The surface to be covered belongs to an XRE family transcriptional regulator from Coriobacteriales, one of a large family of helix-turn-helix proteins. What does that surface offer a small helical binder?

Target sequence: MTKLAGISLEKALARPFSQETLVSWLKSTLESRRCTRIEAIRASKLNSTFGYQIIAGSRHASRDKLLQLAFGLELSPEEASHMLVLGGHAPLMADNRRDTVIAWCLANGRGLEETDDILWNHGESTVADR

Starting binder sequence: NEPREFLEELAEEIIDELLEVAEEVFGGEYSEEQEEQMNESLDALMDIYFDAKESGDDEDEVEEKMLKVLEDFLRYVIEEAAKQQ

Here is the predicted structure of the unmutated complex.
């Protein structure tokens, strides 16, 4: 962290800031994986309209909705955390039992349905609510 | 690869059109009924897409099915817009 106390606001702002957004990151990620929006949304088990709106940036996504997308895109825990932060949410936290299950499932290639079974069996709330 | 590219391009174009029309007419905030109709249309399109990938349906037949989904949605939007008058 750059020390901000004692410097002017103009000096604090005199640096490049990332222009990366959730929308731009998702677009780039879909392209690099050669994955269509239709495939990602179907695999995520997201409501179709909501899924397209999240990807387009016209609708805010809750943390668990982004986690559904992370499973649909088969993201690593690191990629999922990056996406969560871009979406204005906390990353997967190592000191959180639920997040540990989710991260483990992503790291070991477990799908959304299996992950929800594991969460349920360990007394944690599921990612995809029916 | 060529059937995959055709299906992907067609589906993506129809989805974009459907979402653009809905946003233009409804302003991006949808009633429960409007959102349900959008879901039904998008789900139908997705079903056609995945069925075509597995079945090897004729490209003209797949295109006709996908365009029918868009046509039905446009008709719904026109009817909804008329109710607002």
């Amino acid at each position: 962290m750059t020390k901000l106390a004692g410097i002017s606001l103009e000096k604090a702002l005199a640096r490049p800031f990332s222009q990366e957004t959730l929308v731009s990151w998702l677009k780039s990620t879909l392209e690099s994986r050669r994955c269509t929006r239709i495939e990602a949304i179907r695999a995520s088990k997201l409501n179709s309209t909501f899924g397209y709106q999240i990807i387009a940036g016209s609708r805010h996504a809750s943390r668990d909705k982004l986690l559904q997308l992370a499973f649909g895109l088969e993201l690593s825990p690191e990629e999922a955390s990056h996406m969560l932060v871009l979406g204005g949410h906390a990353p997967l936290m190592a000191d959180n039992r639920r997040d540990t299950v989710i991260a483990w499932c992503l790291a070991n290639g477990r799908g959304l349905e299996e992950t929800d079974d594991i969460l349920w069996n360990h007394g944690e709330s599921t990612v995809a609510d029916r | 690869n060529e059937p995959r590219e055709f299906l992907e391009e067609l589906a993506e174009e129809i989805i974009d059109e459907l979402l653009e029309v809905a946003e233009e007419v409804f302003g991006g905030e949808y009633s429960e009924e409007q959102e349900e109709q959008m879901n039904e249309s998008l789900d139908a399109l997705m079903d056609i897409y995945f069925d075509a990938k597995e079945s090897g349906d004729d490209e003209d037949e797949v295109e006709e099915k996908m365009l029918k989904v868009l046509e039905d949605f446009l008709r719904y939007v026109i009817e909804e817009a008329a109710k607002q008058q």

Most of the covered patch lies on two stretches of helix. One runs from the target's Arg37 to its Arg42 and mixes greasy isoleucines (Ile38, Ile41) with charged Arg37, Glu39 and Arg42. The other runs from Ser48 to Gln53, where small hydroxyl side chains give way to the broad ring of Tyr52. Loop residues Thr36, Asn47 and Arg59 border the patch.

The starting binder, 85 residues long, meets it with helices 1 and 2. Its Ile15, Leu19 and Leu42 lie against the target's Tyr52, its Met46 and Phe50 reach the target's Ile38, and acidic residues such as Asp16 face the target's arginines.

Both the structures and the verdicts on binding come from a structure prediction model's rating of the interface, not from a laboratory, so whether any of these designs truly binds is unknown. Each round tests one mutation against the parent, meaning the best design so far. The first parent is the starting binder.

## Round 1: M38I

Met38 sits on the binder's helix 2. What happens if this flexible side chain becomes a branched one, isoleucine?

Prediction: M38I is predicted to be tolerated, with no real change, and the parent stays as it is. Met38 rests against the target's Thr49, and Ile38 does the same. Both side chains are greasy and of similar bulk, which probably explains why the swap matters so little.

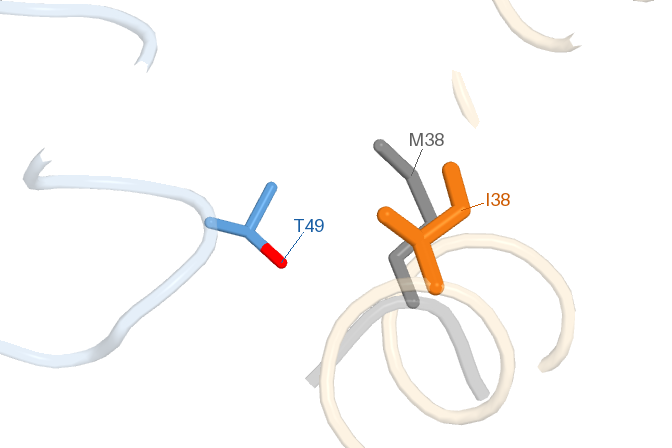
M38I, with the old side chain in gray, the new one in orange and the target's Thr49 in blue. Throughout, dashed lines are the polar contacts of just the one model drawn; the text goes by what most predictions agree on, which may be fewer bonds.

## Round 2: I15R

Ile15 is on the binder's helix 1. Can a long, positively charged arginine take its place?

Prediction: I15R is predicted to be severely damaging, and the parent is kept. Ile15 lies against the ring of the target's Tyr52, while the model cannot place Arg15 with any certainty. A likely reason is that a charged side chain is a poor substitute for a greasy one at this contact.

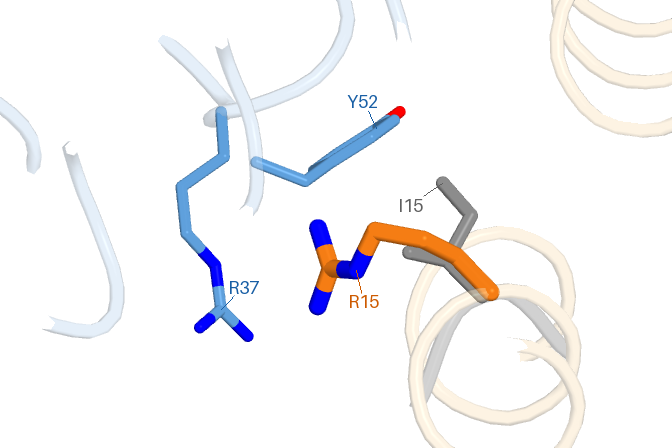
I15R, shown with the target's Arg37 and Tyr52.

## Round 3: I15Y

If charge is one extreme at position 15, what about an aromatic side chain? Here Ile15 becomes tyrosine.

Prediction: I15Y is expected to be a weaker binder than the parent, which remains in place. Yet Tyr15 touches more than Ile15 does, reaching the target's Ile38 as well as Tyr52. Elsewhere, the binder's Asn39 loses its hydrogen bond to the target's Ser48, while Glu12, Met46 and Tyr49 each gain a contact. Perhaps the larger ring fits less comfortably, but the contacts alone do not settle it.

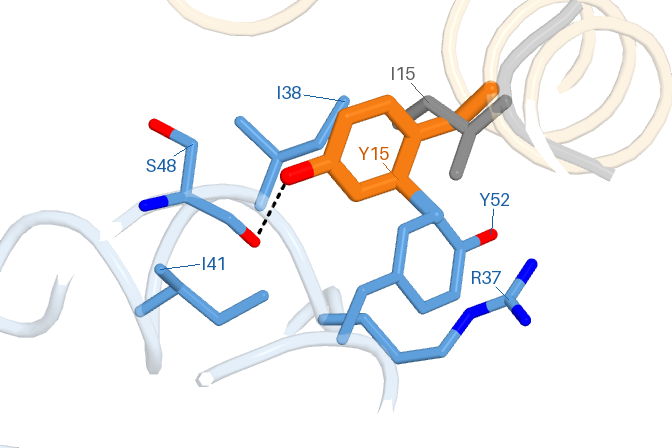
I15Y, shown with the target's Arg37, Ile38, Ile41, Ser48 and Tyr52.

## Round 4: M46W

Met46, on helix 2, faces the isoleucine side of the patch. Would the biggest side chain of all, tryptophan, cover more of it?

Prediction: M46W is much less likely to bind, by the model, so the parent carries on. It does cover more. Met46 touches the target's Ile38 and Arg42; Trp46 touches both, adds Ile41, Ser48 and Tyr52, and forms a hydrogen bond to Tyr52. Meanwhile the neighboring Asp47 loses its salt bridge with the target's Arg42. The bulk of tryptophan may cost more than its contacts repay, though the contact list cannot show that cost.

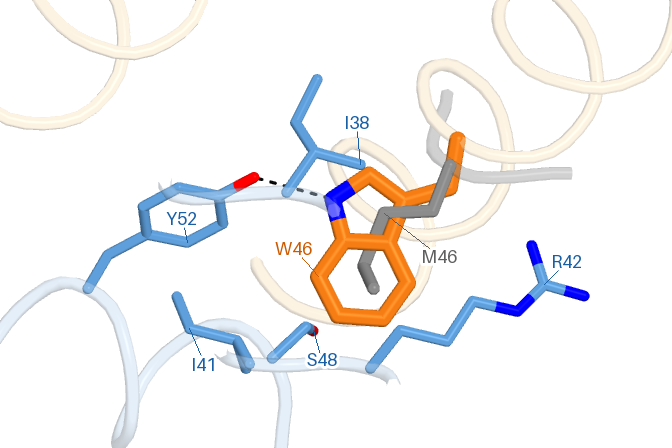
M46W, shown with the target's Ile38, Ile41, Arg42, Ser48 and Tyr52.

## Round 5: N39L

Asn39 is a polar residue in the middle of the helix 2 contact. What if it becomes leucine, similar in size but greasy?

Prediction: N39L is expected to reduce affinity sharply, and the parent holds its place. Asn39 hydrogen-bonds to the target's Asn47, Ser48 and Thr49, and its own backbone also bonds to Thr49. The model gives Leu39 no reliable placement. The simplest inference is that leucine's side chain cannot form hydrogen bonds, which leaves these polar target groups unanswered.

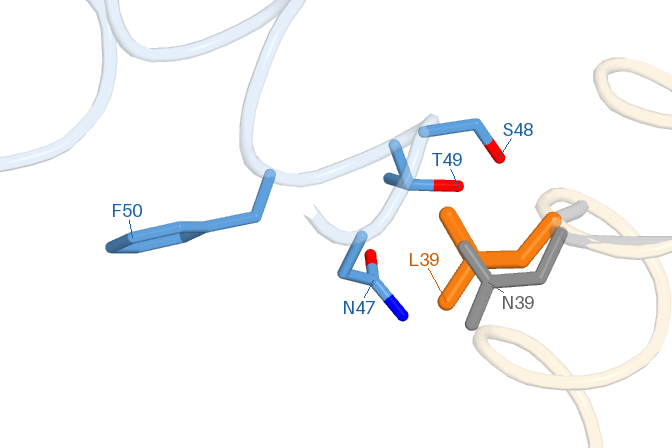
N39L, laid onto the earlier design's pose, with the target's Asn47, Ser48, Thr49 and Phe50.

## Round 6: N39I

Does a different greasy shape do any better at position 39? This mutation puts isoleucine there.

Prediction: N39I is predicted to be damaging, and the parent is unchanged. Ile39 leans on the target's Asn47 and keeps the backbone hydrogen bond to Thr49, but every side-chain hydrogen bond made by Asn39 is gone. The binder's Glu12 also loses its packing against the target's Arg37. As with leucine, the missing side-chain polarity is the probable problem.

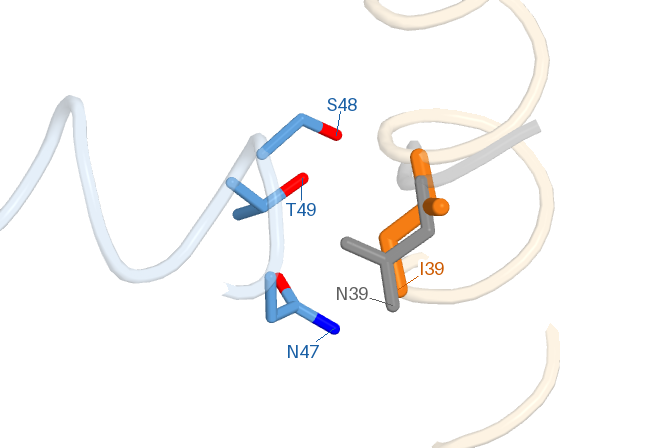
N39I, shown with the target's Asn47, Ser48 and Thr49.

## Round 7: N39H

Perhaps position 39 simply needs something polar. Is histidine, polar but larger and ringed, enough?

Prediction: N39H is less likely to bind than the parent, by the model, and is not carried forward. His39 still hydrogen-bonds to the target's Asn47 and Thr49 and rests against both, and its backbone bonds to Ser48 and Thr49. What disappears is the side-chain hydrogen bond to Ser48. Polarity alone therefore seems not to be enough, and the ring's extra size may be part of the reason.

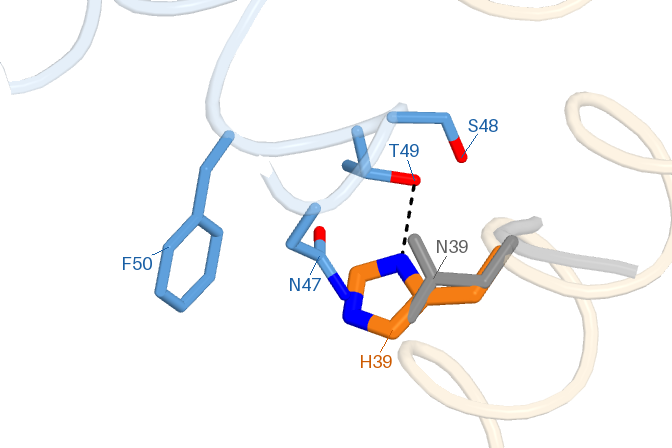
N39H, shown with the target's Asn47, Ser48, Thr49 and Phe50.

## Round 8: D47S

Asp47, on helix 2, carries a negative charge. How much does the interface depend on it once serine takes over?

Prediction: replacing Asp47 with serine is predicted to be neutral, and the parent stays. Asp47 forms a salt bridge with the target's Arg42, whereas Ser47 has no lasting contact with the target. The inference is that this salt bridge contributes little to the predicted binding, perhaps because charged pairs near water often gain only modestly from meeting.

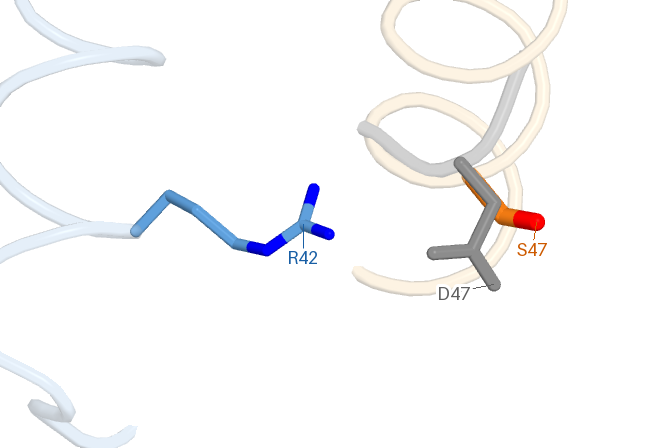
D47S, shown with the target's Arg42.

## Round 9: D43N

Asp43 is also on helix 2. Does it need its charge, or will asparagine, nearly the same shape but neutral, serve?

Prediction: D43N is expected to bind about as well as the parent, which is retained. Asp43 hydrogen-bonds to the target's Ser48, and Asn43 does too. Since the contact survives without the charge, hydrogen bonding at this size appears to be what counts.

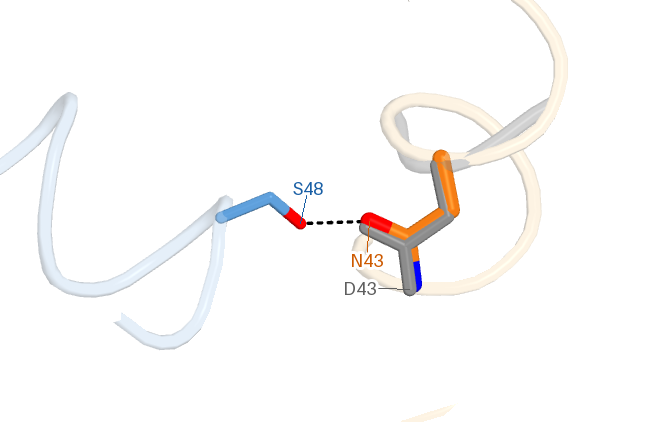
D43N, shown with the target's Ser48.

## Round 10: N39D

Back to position 39, now with the reverse exchange. What if Asn39 becomes aspartate, almost identical in shape but negatively charged?

Prediction: N39D is expected to be a stronger binder, and it becomes the new parent. The contacts are the same as before: side-chain hydrogen bonds to the target's Asn47, Ser48 and Thr49, and a backbone hydrogen bond to Thr49. The list of contacts therefore does not explain the gain. One possibility is that a full negative charge strengthens the hydrogen bonds to the hydroxyls of Ser48 and Thr49.

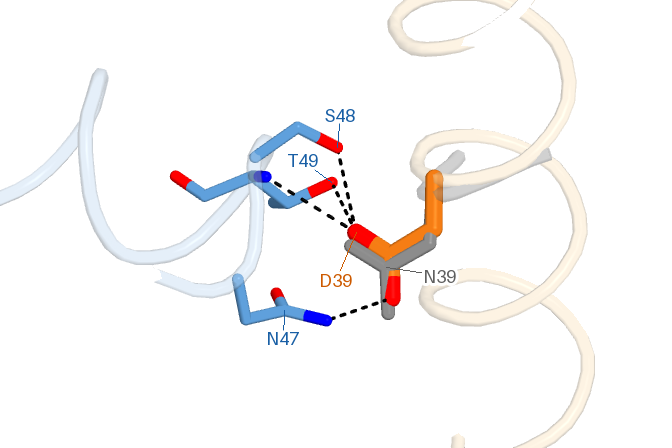
N39D, shown with the target's Asn47, Ser48 and Thr49.

## Round 11: L42I

The parent now carries Asp39. Leu42 lies one helix turn further along; can isoleucine, with the same atoms branched differently, replace it?

Prediction: L42I is predicted to be tolerated, without a clear gain or loss, so the Asp39 parent continues. Both side chains sit against the target's Ser48, Thr49 and Tyr52. Around them contacts shuffle: Glu12 gains hydrogen bonds to Tyr52 and to the backbone of Ile38, while Ile15 leaves Ile38 and Glu35 leaves Thr49. Equal size and greasiness plausibly account for the even result.

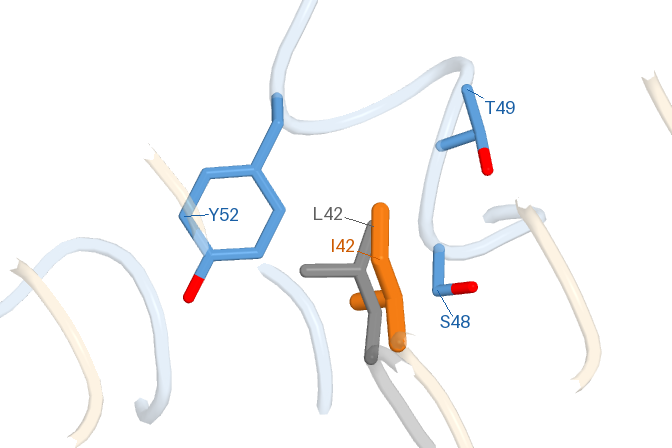
L42I, shown with the target's Ser48, Thr49 and Tyr52.

## Round 12: M66L

Met66 is on helix 3, away from the target. Can a change to leucine there matter at all?

Prediction: M66L is expected to enhance affinity, and it joins Asp39 in the new parent. Neither Met66 nor Leu66 has a lasting contact with the target. The one gain listed is at a distance, where the binder's Glu12 now rests against the target's Ile38. Any benefit must be indirect, perhaps through how the binder's own helices pack, but the contacts do not establish this.

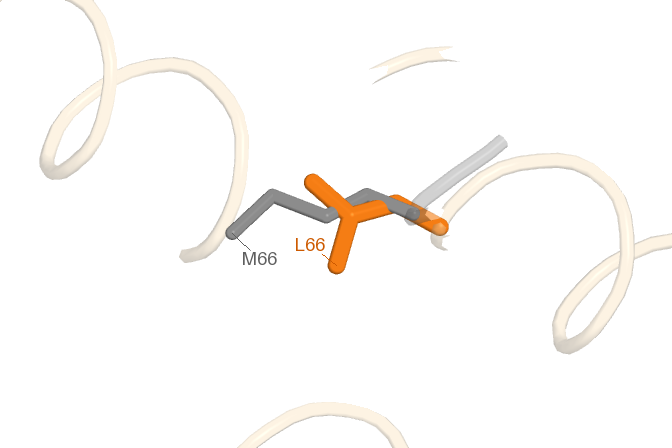
M66L, with no target residue close enough to be drawn.

## Round 13: F50L

Phe50, on helix 2, brings an aromatic ring to the interface. Is the ring needed, or will the smaller leucine do?

Prediction: F50L is expected to leave affinity about where it is, and the parent stays. Phe50 touches the target's Ile38, Glu39 and Arg42; Leu50 keeps Ile38 and Arg42. Tyr49 loses its hydrogen bond to Glu39, while Asp43 gains a salt bridge and a backbone hydrogen bond with Arg42. A greasy side chain seems sufficient here, ring or no ring.

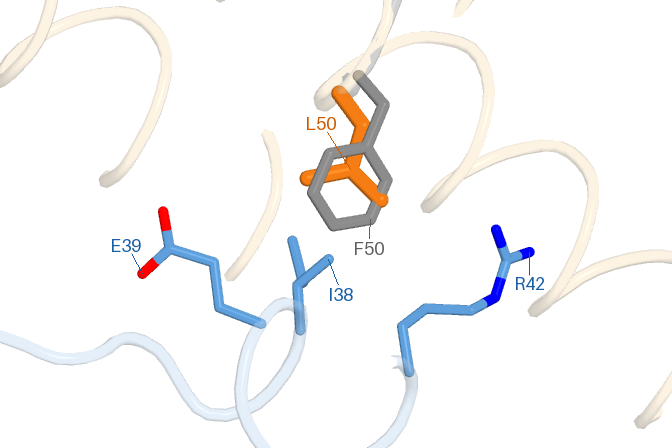
F50L, shown with the target's Ile38, Glu39 and Arg42.

## Round 14: D43Y

Asparagine has already been tried at position 43. Does tyrosine, which can also hydrogen-bond but is far larger, work there?

Prediction: D43Y is predicted to be damaging, and the parent is kept. Tyr43 rests against the target's Ser48 and hydrogen-bonds to its backbone, so contact is not lost. The binder's Met46, however, no longer touches the target's Ile41. Because neutral asparagine is tolerated, size is a likelier culprit than the lost charge.

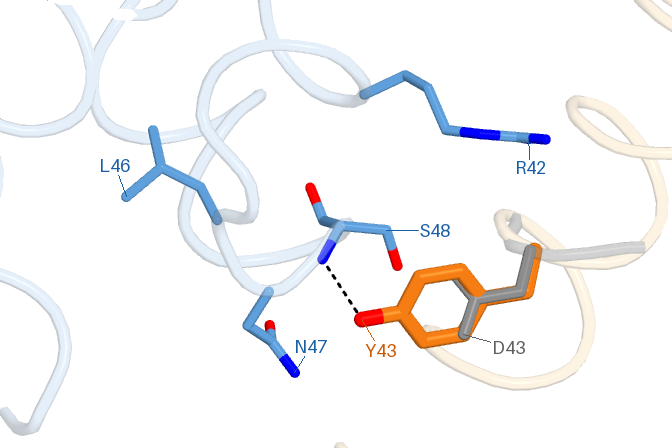
D43Y, shown with the target's Arg42, Leu46, Asn47 and Ser48.

## Round 15: E32S

Glu32 is on helix 2 but outside the contact area. Does trading its charge for a small serine register at all?

Prediction: E32S is as likely to bind as the parent, by the model, and the parent remains. Neither Glu32 nor Ser32 has a lasting contact with the target, and no other contact changes. With nothing at the interface disturbed, an even result is unsurprising.

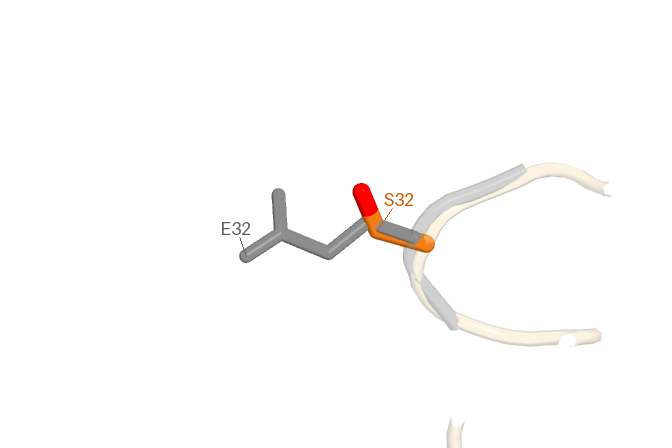
E32S, with no target residue close enough to be drawn.

## Round 16: M38Y

Position 38 accepts isoleucine in the first round. Does it also accept tyrosine, with its large polar-tipped ring?

Prediction: M38Y is expected to be a far weaker binder, and the parent stands. Tyr38 still lies against the target's Thr49, but its surroundings shift: Asp39 loses its backbone hydrogen bond to Thr49, Glu35 loses its contact with Thr49, and Glu12 leaves Ile38. The ring's bulk probably disturbs its neighbors, since the smaller isoleucine does no harm.

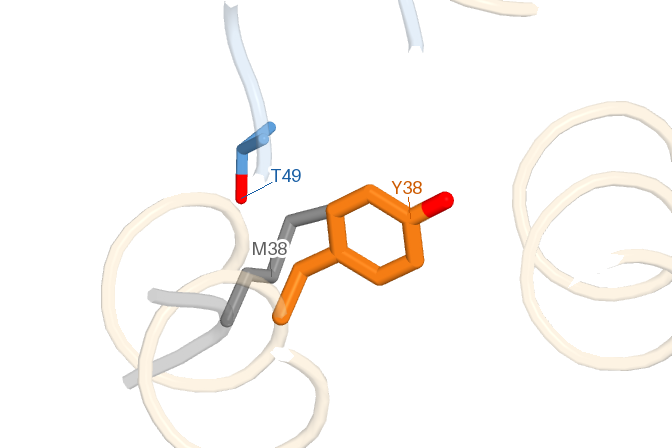
M38Y, shown with the target's Thr49.

The best design overall is therefore the starting binder with N39D/M66L, predicted to be a stronger binder than the start.

Final binder sequence: NEPREFLEELAEEIIDELLEVAEEVFGGEYSEEQEEQMDESLDALMDIYFDAKESGDDEDEVEEKLLKVLEDFLRYVIEEAAKQQ

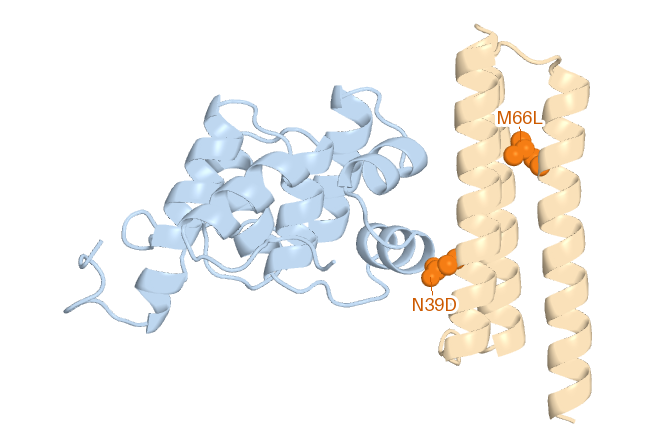
The whole final complex, with the target in pale blue, the binder in pale orange and the side chains that differ from the start, at positions 39 and 66, as orange spheres.

## What this target wants from a binder

The predictions favor a binder whose helix 2 places a small, polar, preferably acidic side chain at position 39, facing the target's Asn47, Ser48 and Thr49. Aspartate does best there, asparagine comes next, and histidine, isoleucine and leucine all lose ground. Position 43, beside Ser48, favors a compact hydrogen-bonding residue: aspartate and asparagine score alike, while tyrosine does worse.

Around these polar points, the predictions favor greasy side chains of moderate size. Isoleucine suits position 15 against Tyr52, methionine or isoleucine suits position 38 against Thr49, leucine or isoleucine suits position 42, and phenylalanine or leucine suits position 50. Methionine is the better of the two residues tried at position 46.

What should be avoided is arginine at position 15 and large aromatic rings at positions 15, 38, 43 and 46, even where they add contacts. The salt bridge from Asp47 to Arg42 looks dispensable. Finally, M66L suggests that a residue away from the target can still matter, though its reason remains open.